A glutamate marks one end of an exposed strand on the preprotein translocase subunit SecB, from a Candidatus Bathyarchaeota archaeon. A 64-residue minibinder lays its own first strand alongside, pairing backbone to backbone from that glutamate to a phenylalanine. Every structure and every change in binding here is a computational prediction, not a measurement.

Target: MISDEVRVDVKLFNLAGALTSEIQRDNLEPTFDVNVKLEEIEREVDEAAFKFTIVMETKPSVVRFDVNGVAEIYGKSEDIDKLLEVDPETKVPYLLKRIYQRIFVSIFLLSGVMNVPHPPPDLLFLSIKKAKEEKTEKTDEKV

Starting binder: LNKNKRPRTIIIVSMRARPKDEDDEGDGPYYYDIEVIIYYIYEDGVLIKIYYSDGKEEELEFPL

In silico complex, binder last:
């Protein structure tokens, strides 16, 4: 709902997977280390562009995913700024959740092709769930 | 007005997603931690401010 006033288009420039060890590991449930860089490359009154780079690596070492592209954001400048903020419920920038939502399927399919574990979709689940927001003395006023 | 003076933002996120242990609670099969979120704010190509996920910030006086 909060994203209805802002549109995010994702253009994927590179999607790569590389095996980092033997593939024949039974029942592997690895930890994923995720490192993200979002770099503002353009800003106008009603649009912005962010280059993104996402690297996902497993422990134990099995696979590394490298993803980069551009997120194009359309909306009022103040709403774009809100997208850069961290969602207090999930502790993740809203923009990152929008980007991951768009690229997860690609990573999921690639992991299937490579027969390796895929990263979790948990960011999508967190963005759907709402925590109780009970402490709002001034709901709308700031700014 | 020619405003290319708007601050430019770079956001760094480091996080970990691990399978839940027997002792972990909550929904879903994975537990995740946000290790760090850093905001770098640039004006005219100069780094002027850094924000951290824990609310700390540093104002940097540059020229560079």
């Amino acid at each position: 709902m909060i994203s209805d006033e802002v549109r995010v288009d994702v253009k994927l420039f590179n999607l790569a997977g590389a095996l980092t060890s033997e593939i024949q590991r039974d029942n592997l449930e690895p930890t994923f280390d995720v490192n993200v860089k979002l770099e503002e490359i353009e800003r106008e009154v009603d649009e912005a562009a962010f280059k993104f780079t996402i690297v996902m690596e497993t422990k134990p070492s099995v696979v590394r995913f490298d993803v980069n592209g551009v997120a194009e954001i359309y909306g009022k400048s103040e709403d774009i700024d809100k997208l850069l903020e961290v969602d207090p419920e999930t502790k993740v920038p809203y923009l990152l959740k929008r980007i991951y939502q768009r690229i997860f399927v690609s990573i999921f399919l690639l992991s299937g092709v490579m027969n390796v574990p895929h990263p979790p979709p948990d960011l999508l689940f967190l963005s759907i769930k709402k925590a109780k927001e009970e402490k709002t003395e001034k709901t709308d006023e700031k700014v | 007005l020619n405003k290319n003076k708007r601050p430019r933002t770079i956001i760094i996120v480091s996080m970990r997603a691990r399978p839940k242990d027997e002792d972990d609670e909550g929904d879903g099969p994975y537990y995740y931690d946000i290790e760090v979120i850093i905001y770098y704010i640039y004006e005219d190509g100069v780094l002027i401010k850094i924000y951290y996920s824990d609310g700390k910030e540093e104002e940097l006086e540059f020229p560079l």

The glutamate is the target's E40, and the phenylalanine its F32. All mutations are in the binder, and each candidate is compared with the template, the best design so far.

## Candidate 1

Q: What does S14K do in the first strand?

A: It is predicted to strengthen binding and enters the template. Serine hydrogen-bonds to target N35, whereas lysine only grazes V34 and N35. The benefit may come from the shifted pose, in which binder R6 forms a salt bridge with target D81 and binder M15 reaches target L96.

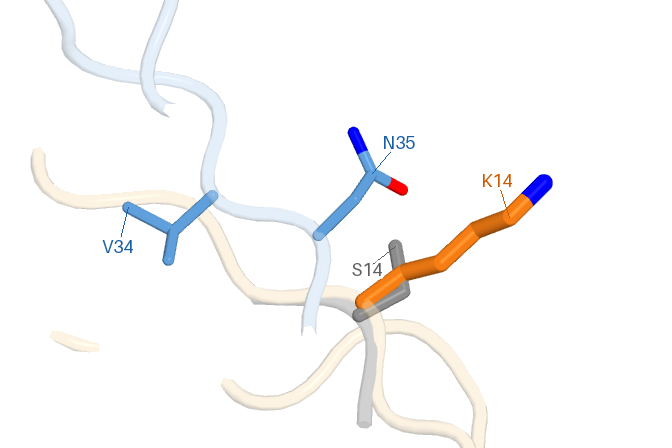
S14K, with the old side chain gray, the new one orange, and target V34 and N35 blue. Each close-up shows one of several predicted models, with close polar atoms joined by dashes; the description keeps to bonds found in a majority of the models.

## Candidate 2

Q: How does R16K+Y32H fare?

A: The modelled interface deteriorates. Lysine keeps the salt bridge to target D33. In the second strand, histidine holds on to target P120 and D122 but loses tyrosine's contact with F32. The smaller ring may cover this patch less well, though either mutation could be responsible.

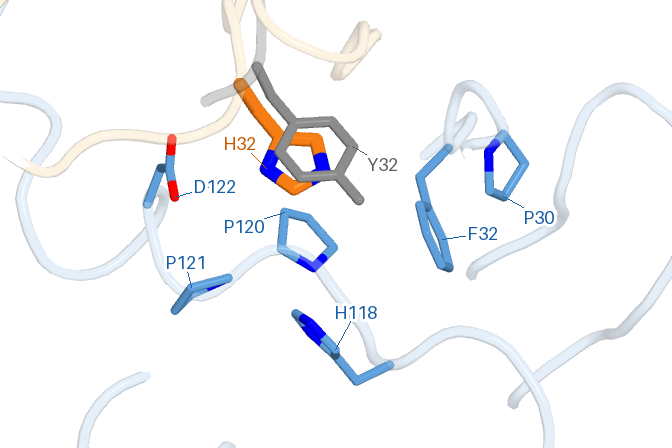
Y32H among target F32, P120 and D122.

## Candidate 3

Q: What comes of I50T+L64Q?

A: A predicted gain, and both are carried forward. Position 50, in the third strand, has no lasting target contact either way. At the binder's tail, glutamine acquires a backbone hydrogen bond with target R64, where leucine has no partner. That may help, but the pose also moves and neither mutation is tested alone.

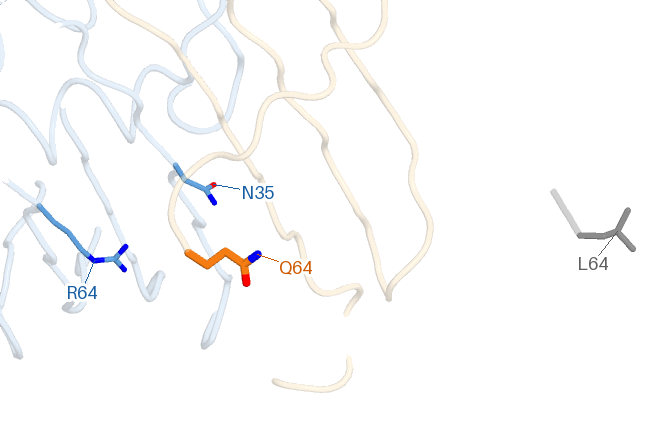
L64Q near target N35 and R64, with the old binder overlaid on the new pose.

## Candidate 4

Q: Does G28N+K56R change anything?

A: Predicted binding is reduced, so the template stands. Neither loop position 28 nor fourth-strand position 56 steadily engages the target, before or after. The binder shifts, trading contacts elsewhere, but nothing local explains the loss.

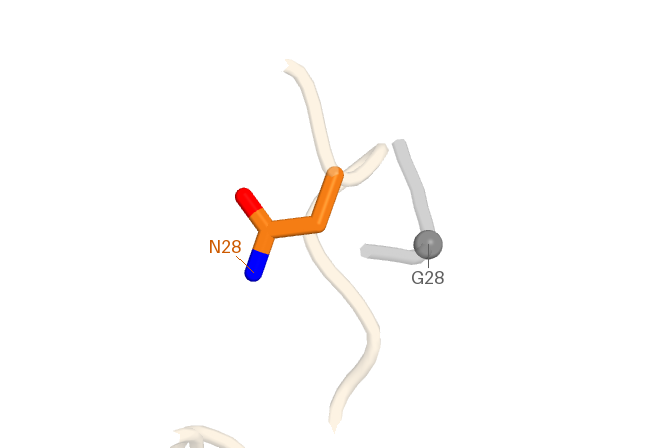
G28N, with the old binder overlaid on the new pose and no target residue close enough to draw.

## Candidate 5

Q: What about T9I+D21N+K56R?

A: The predicted loss is large. Isoleucine preserves threonine's first-strand backbone bonds with target E40, and the other mutated positions stay clear of the target. As the pose moves, binder R8 loses its hydrogen bond to the target's E40 backbone, which may contribute.

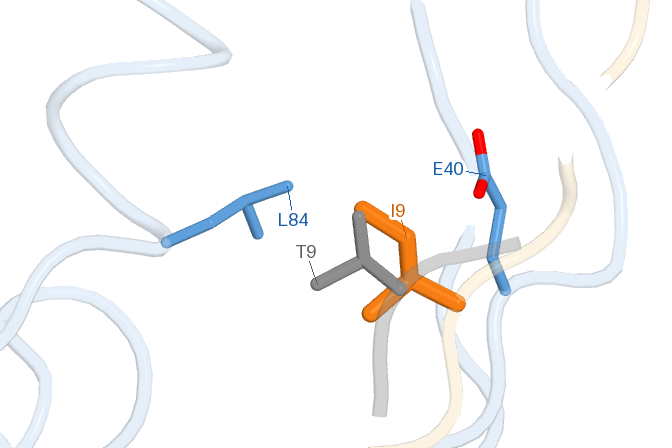
T9I beside target E40 and L84.

## Candidate 6

Q: And T9I alone?

A: It is predicted to weaken binding, though less than the triple mutation. Pairing with target E40 survives, but the binder resettles: its I11 gains contact with target L84, while its Y32 leaves target P30 and F32. The cost seems to lie in that rearrangement.

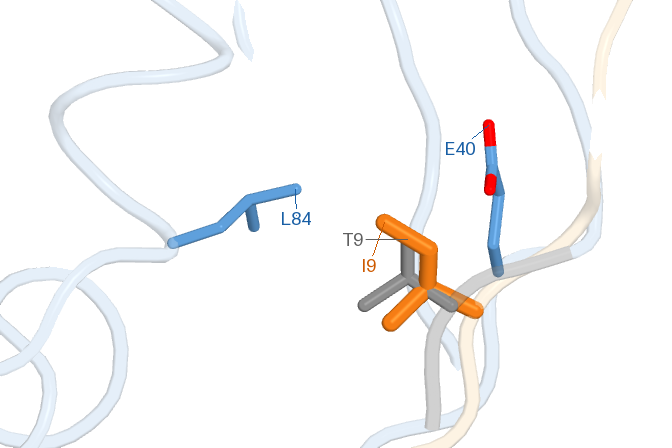
T9I with target E40 and L84.

## Candidate 7

Q: How does the interface respond to R6Q+M15W?

A: Predicted binding is sharply reduced. Glutamine gives up the loop arginine's contact with target R43. In the first strand, tryptophan keeps target V34 and L123, adds V36 and L96, and loses L124. A rigid ring may fit this hydrophobic patch less comfortably than flexible methionine, but its effect cannot be separated from R6Q.

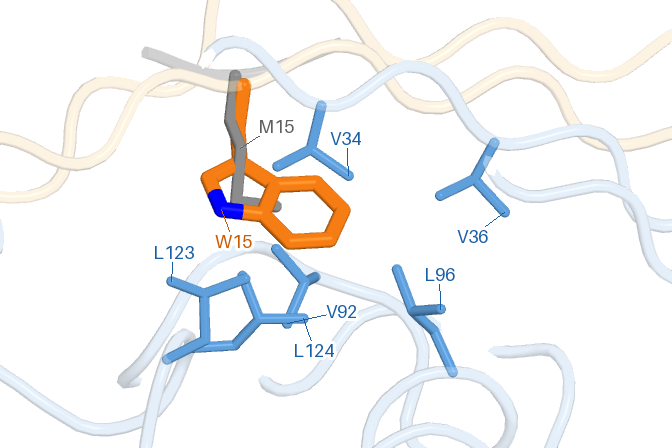
M15W among target V34, V36, L96, L123 and L124.

## Candidate 8

Q: What happens with R8K+R18K?

A: This pair brings a predicted loss. Binder R8, in the first strand, forms a salt bridge with target E39 and a hydrogen bond to the E40 backbone; lysine merely brushes target E40 and I41. Loop position 18 skims target T31 either way. Positive charge alone may not replace arginine's branched hydrogen-bonding tip.

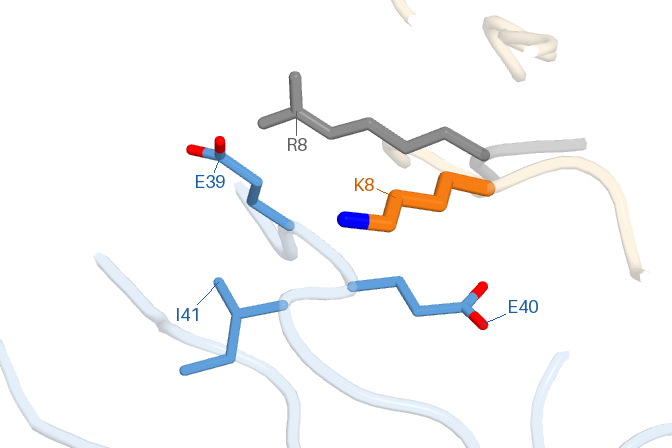
R8K beside target E39, E40 and I41.

## Candidate 9

Q: What is the effect of P63D in the tail?

A: The modelled interface deteriorates. Proline rests against target D33, V55 and E57, with a backbone hydrogen bond to N35. Aspartate keeps none of this, plausibly because the acidic neighbours repel it.

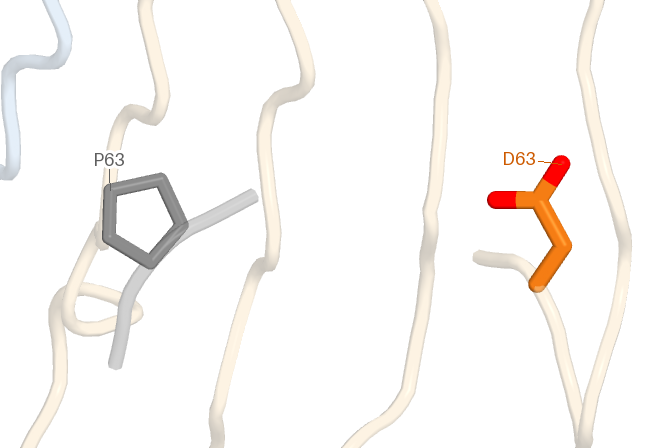
P63D, with the old binder overlaid on the new pose and no target residue within drawing range.

## Candidate 10

Q: How does R16K do by itself?

A: Predicted binding is reduced. Lysine retains the salt bridge with target D33 but no longer lies against that residue, and the pose shifts. Arginine's broad, flat end probably supplies useful packing as well as charge.

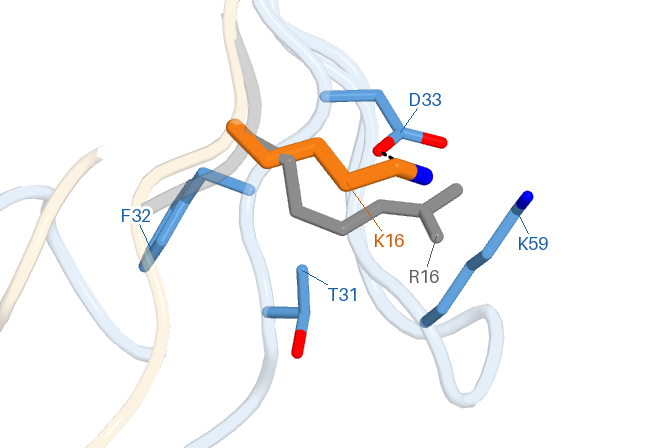
R16K near target T31, D33 and K59.

## Candidate 11

Q: What follows from the charge reversal R8D?

A: A large predicted loss. The salt bridge to target E39 and the hydrogen bond to the E40 backbone disappear, and aspartate puts a negative charge near E40. Repulsion likely compounds the missing bonds.

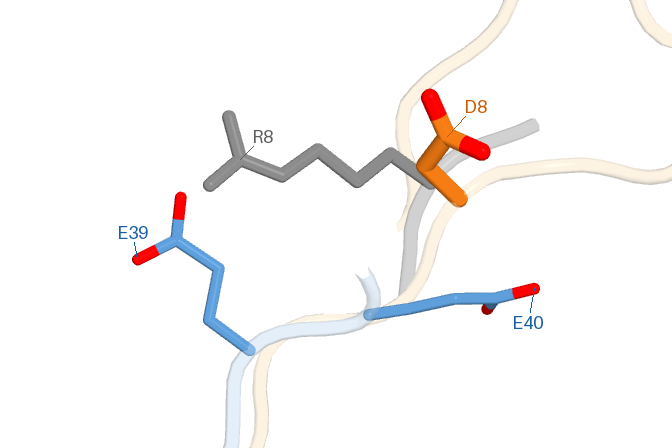
R8D facing target E39 and E40.

## Candidate 12

Q: Where does K14M+Q64E lead?

A: Predicted binding is essentially unchanged, and the template stays. Methionine lies against target N35 as lysine does, and glutamate keeps the backbone hydrogen bond with target R64. Neither contact appears to depend much on charge.

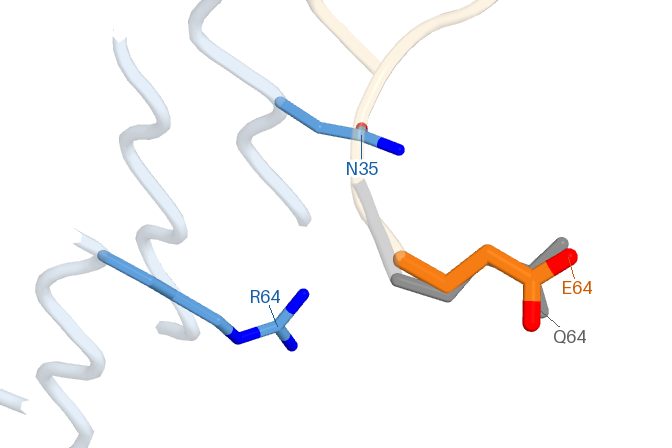
Q64E near target N35 and R64.

## Candidate 13

Q: What does trimming a loop side chain with R18A do?

A: It is predicted to weaken binding. Alanine actually sits more snugly against target T31 than arginine does. However, the pose moves, and binder R16 loses its salt bridge to target D33 while binder R8 loses its bond to target E40. The cost is probably indirect.

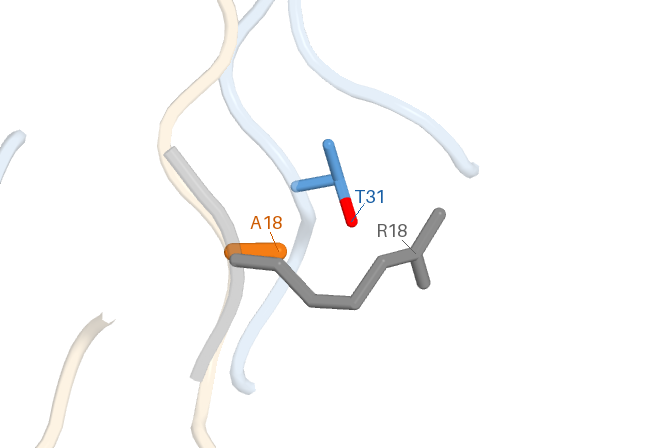
R18A beside target T31.

## Candidate 14

Q: How does T9I+G28N+E43P turn out?

A: The modelled interface improves, and all three join the template. Binder I9 keeps its backbone bonds with target E40 and now reaches target F50, a suitably hydrophobic partner. In the binder's loops, N28 brushes target L126 and P43 makes no steady contact.

T9I alone and G28N with K56R both give predicted losses, so context evidently matters. Proline may stiffen its loop and favor the new pose, but no candidate isolates it.

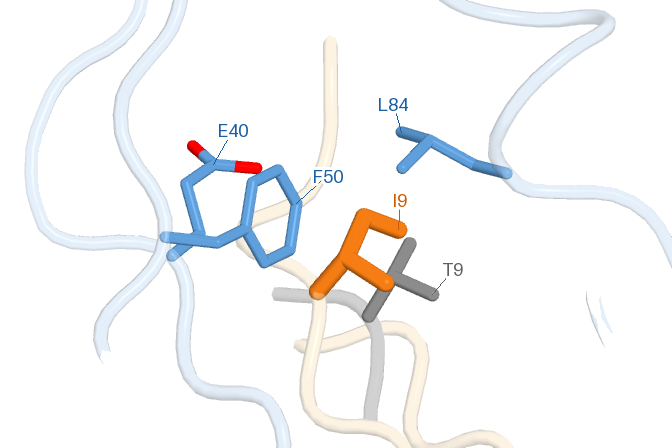
T9I among target E40, F50 and L84.

## Candidate 15

Q: What about R18F+E22D?

A: Predicted binding holds about level, and neither is kept. Phenylalanine rests on target T31 as arginine does, and loop position 22 remains unengaged. Taken with R18A, this suggests that bulk may matter more than charge at position 18.

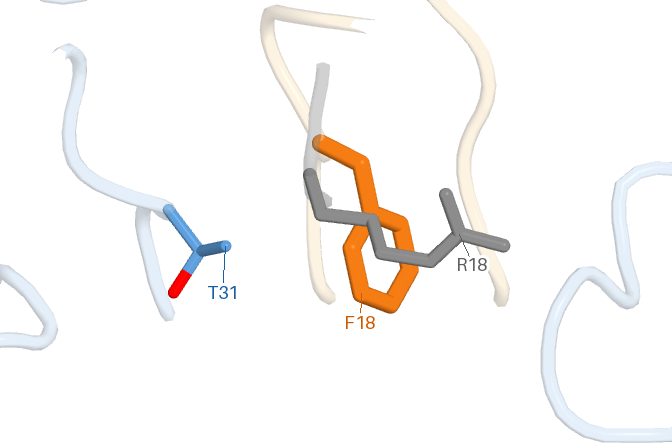
R18F beside target T31.

## Candidate 16

Q: How does the first strand take I9F+I10D?

A: The result is a predicted loss. Phenylalanine keeps target F50 and adds L84. Aspartate replaces a lightly touching isoleucine and presses a like charge against target E39, while binder I12 leaves target K37. Repulsion is a plausible cause, echoing R8D, although the larger ring could also contribute.

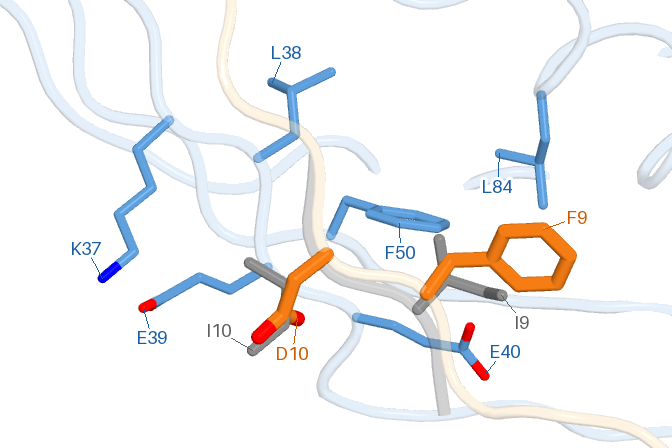
I9F+I10D with target K37, E39, E40, F50 and L84.

## Candidate 17

Q: What does A17N+D21N bring?

A: Predicted binding is improved, and both enter the template. At the end of the first strand, alanine pairs with the backbone of target F32. Asparagine trades this for a hydrogen bond and packing with target T31, plus backbone hydrogen bonds with D33 and K59. Binder N21, in a loop, newly grazes target K130.

The pose shifts, and binder R16 rests against target D33 without its salt bridge. An amide seems well suited to this polar corner, though the credit belongs to the pair.

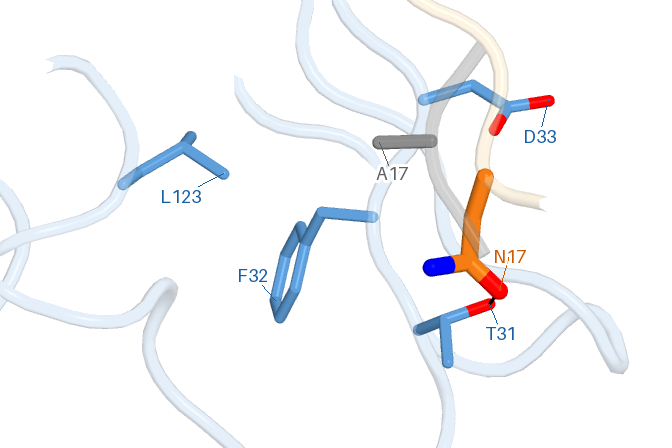
A17N among target T31, F32, D33 and L123.

## Candidate 18

Q: What is the effect of E25D+Q64L?

A: The modelled interface deteriorates, and neither is kept. Binder E25, in a loop, pairs backbones with target K129 and lies along K129 and K130; the shorter aspartate loses that hold. Leucine drops glutamine's faint contact with target K142. Binder N17 also loses its bonds to target T31 and K59, so releasing the loop may disturb the strand before it.

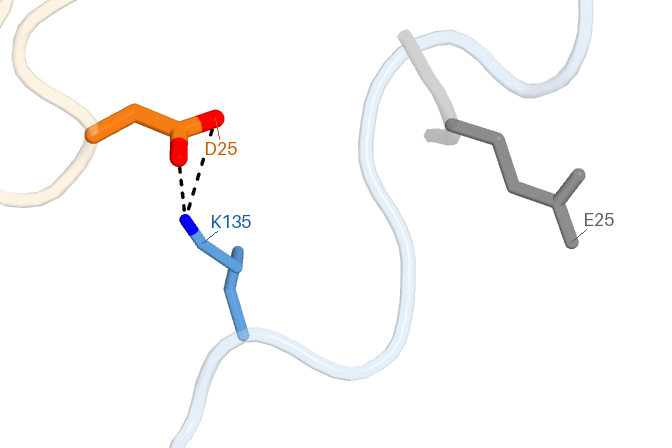
E25D near target K135, with the old binder overlaid on the new pose.

## The resulting design

Candidate 17 is the best overall, with a large predicted gain over the start and a confidently modelled interface. It carries T9I+S14K+A17N+D21N+G28N+E43P+I50T+L64Q.

Final binder: LNKNKRPRIIIIVKMRNRPKNEDDEGDNPYYYDIEVIIYYIYPDGVLIKTYYSDGKEEELEFPQ

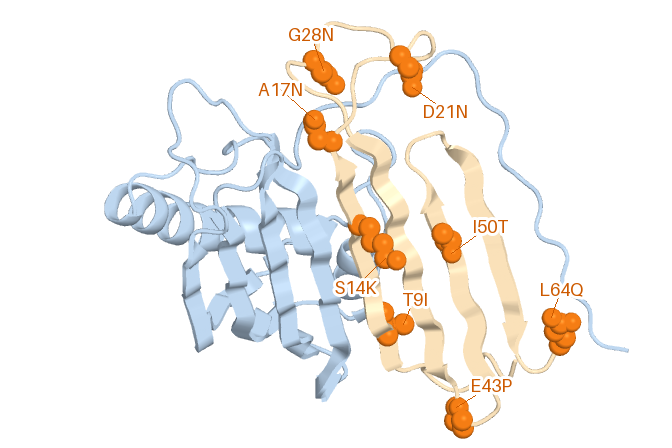
The final complex, with the target pale blue, the binder pale orange, and side chains that differ from the start as orange spheres.

## What this target wants

The predictions favor a paired strand with a hydrophobic face. Binder positions 9, 11, 13 and 15 bond to the backbones of target E40, L38, V36 and V34, while aliphatic side chains cover target F50, L84, P93, L96, L123 and L124. Isoleucine at binder position 9 is favored only in combination, and the candidates with aromatic rings at 9 or 15, each carrying another mutation, lose ground.

The ends of that strand suit polar side chains. The models favor arginine at binder position 8 against target E39 and E40, arginine at 16 against target D33, and asparagine at 17, introduced with D21N, beside target T31. Beyond the strand, binder E25 holds the target's K129 and K130, and binder Y30 and Y32 cover the patch around target F32, P120 and L123.

The predictions argue against acidic side chains facing target E39 and E40, lysine in place of binder R8 or R16, alanine at position 18 and aspartate at 63. Because even lightly engaged positions can move the whole pose, each mutation is best judged in the combination where it will be used.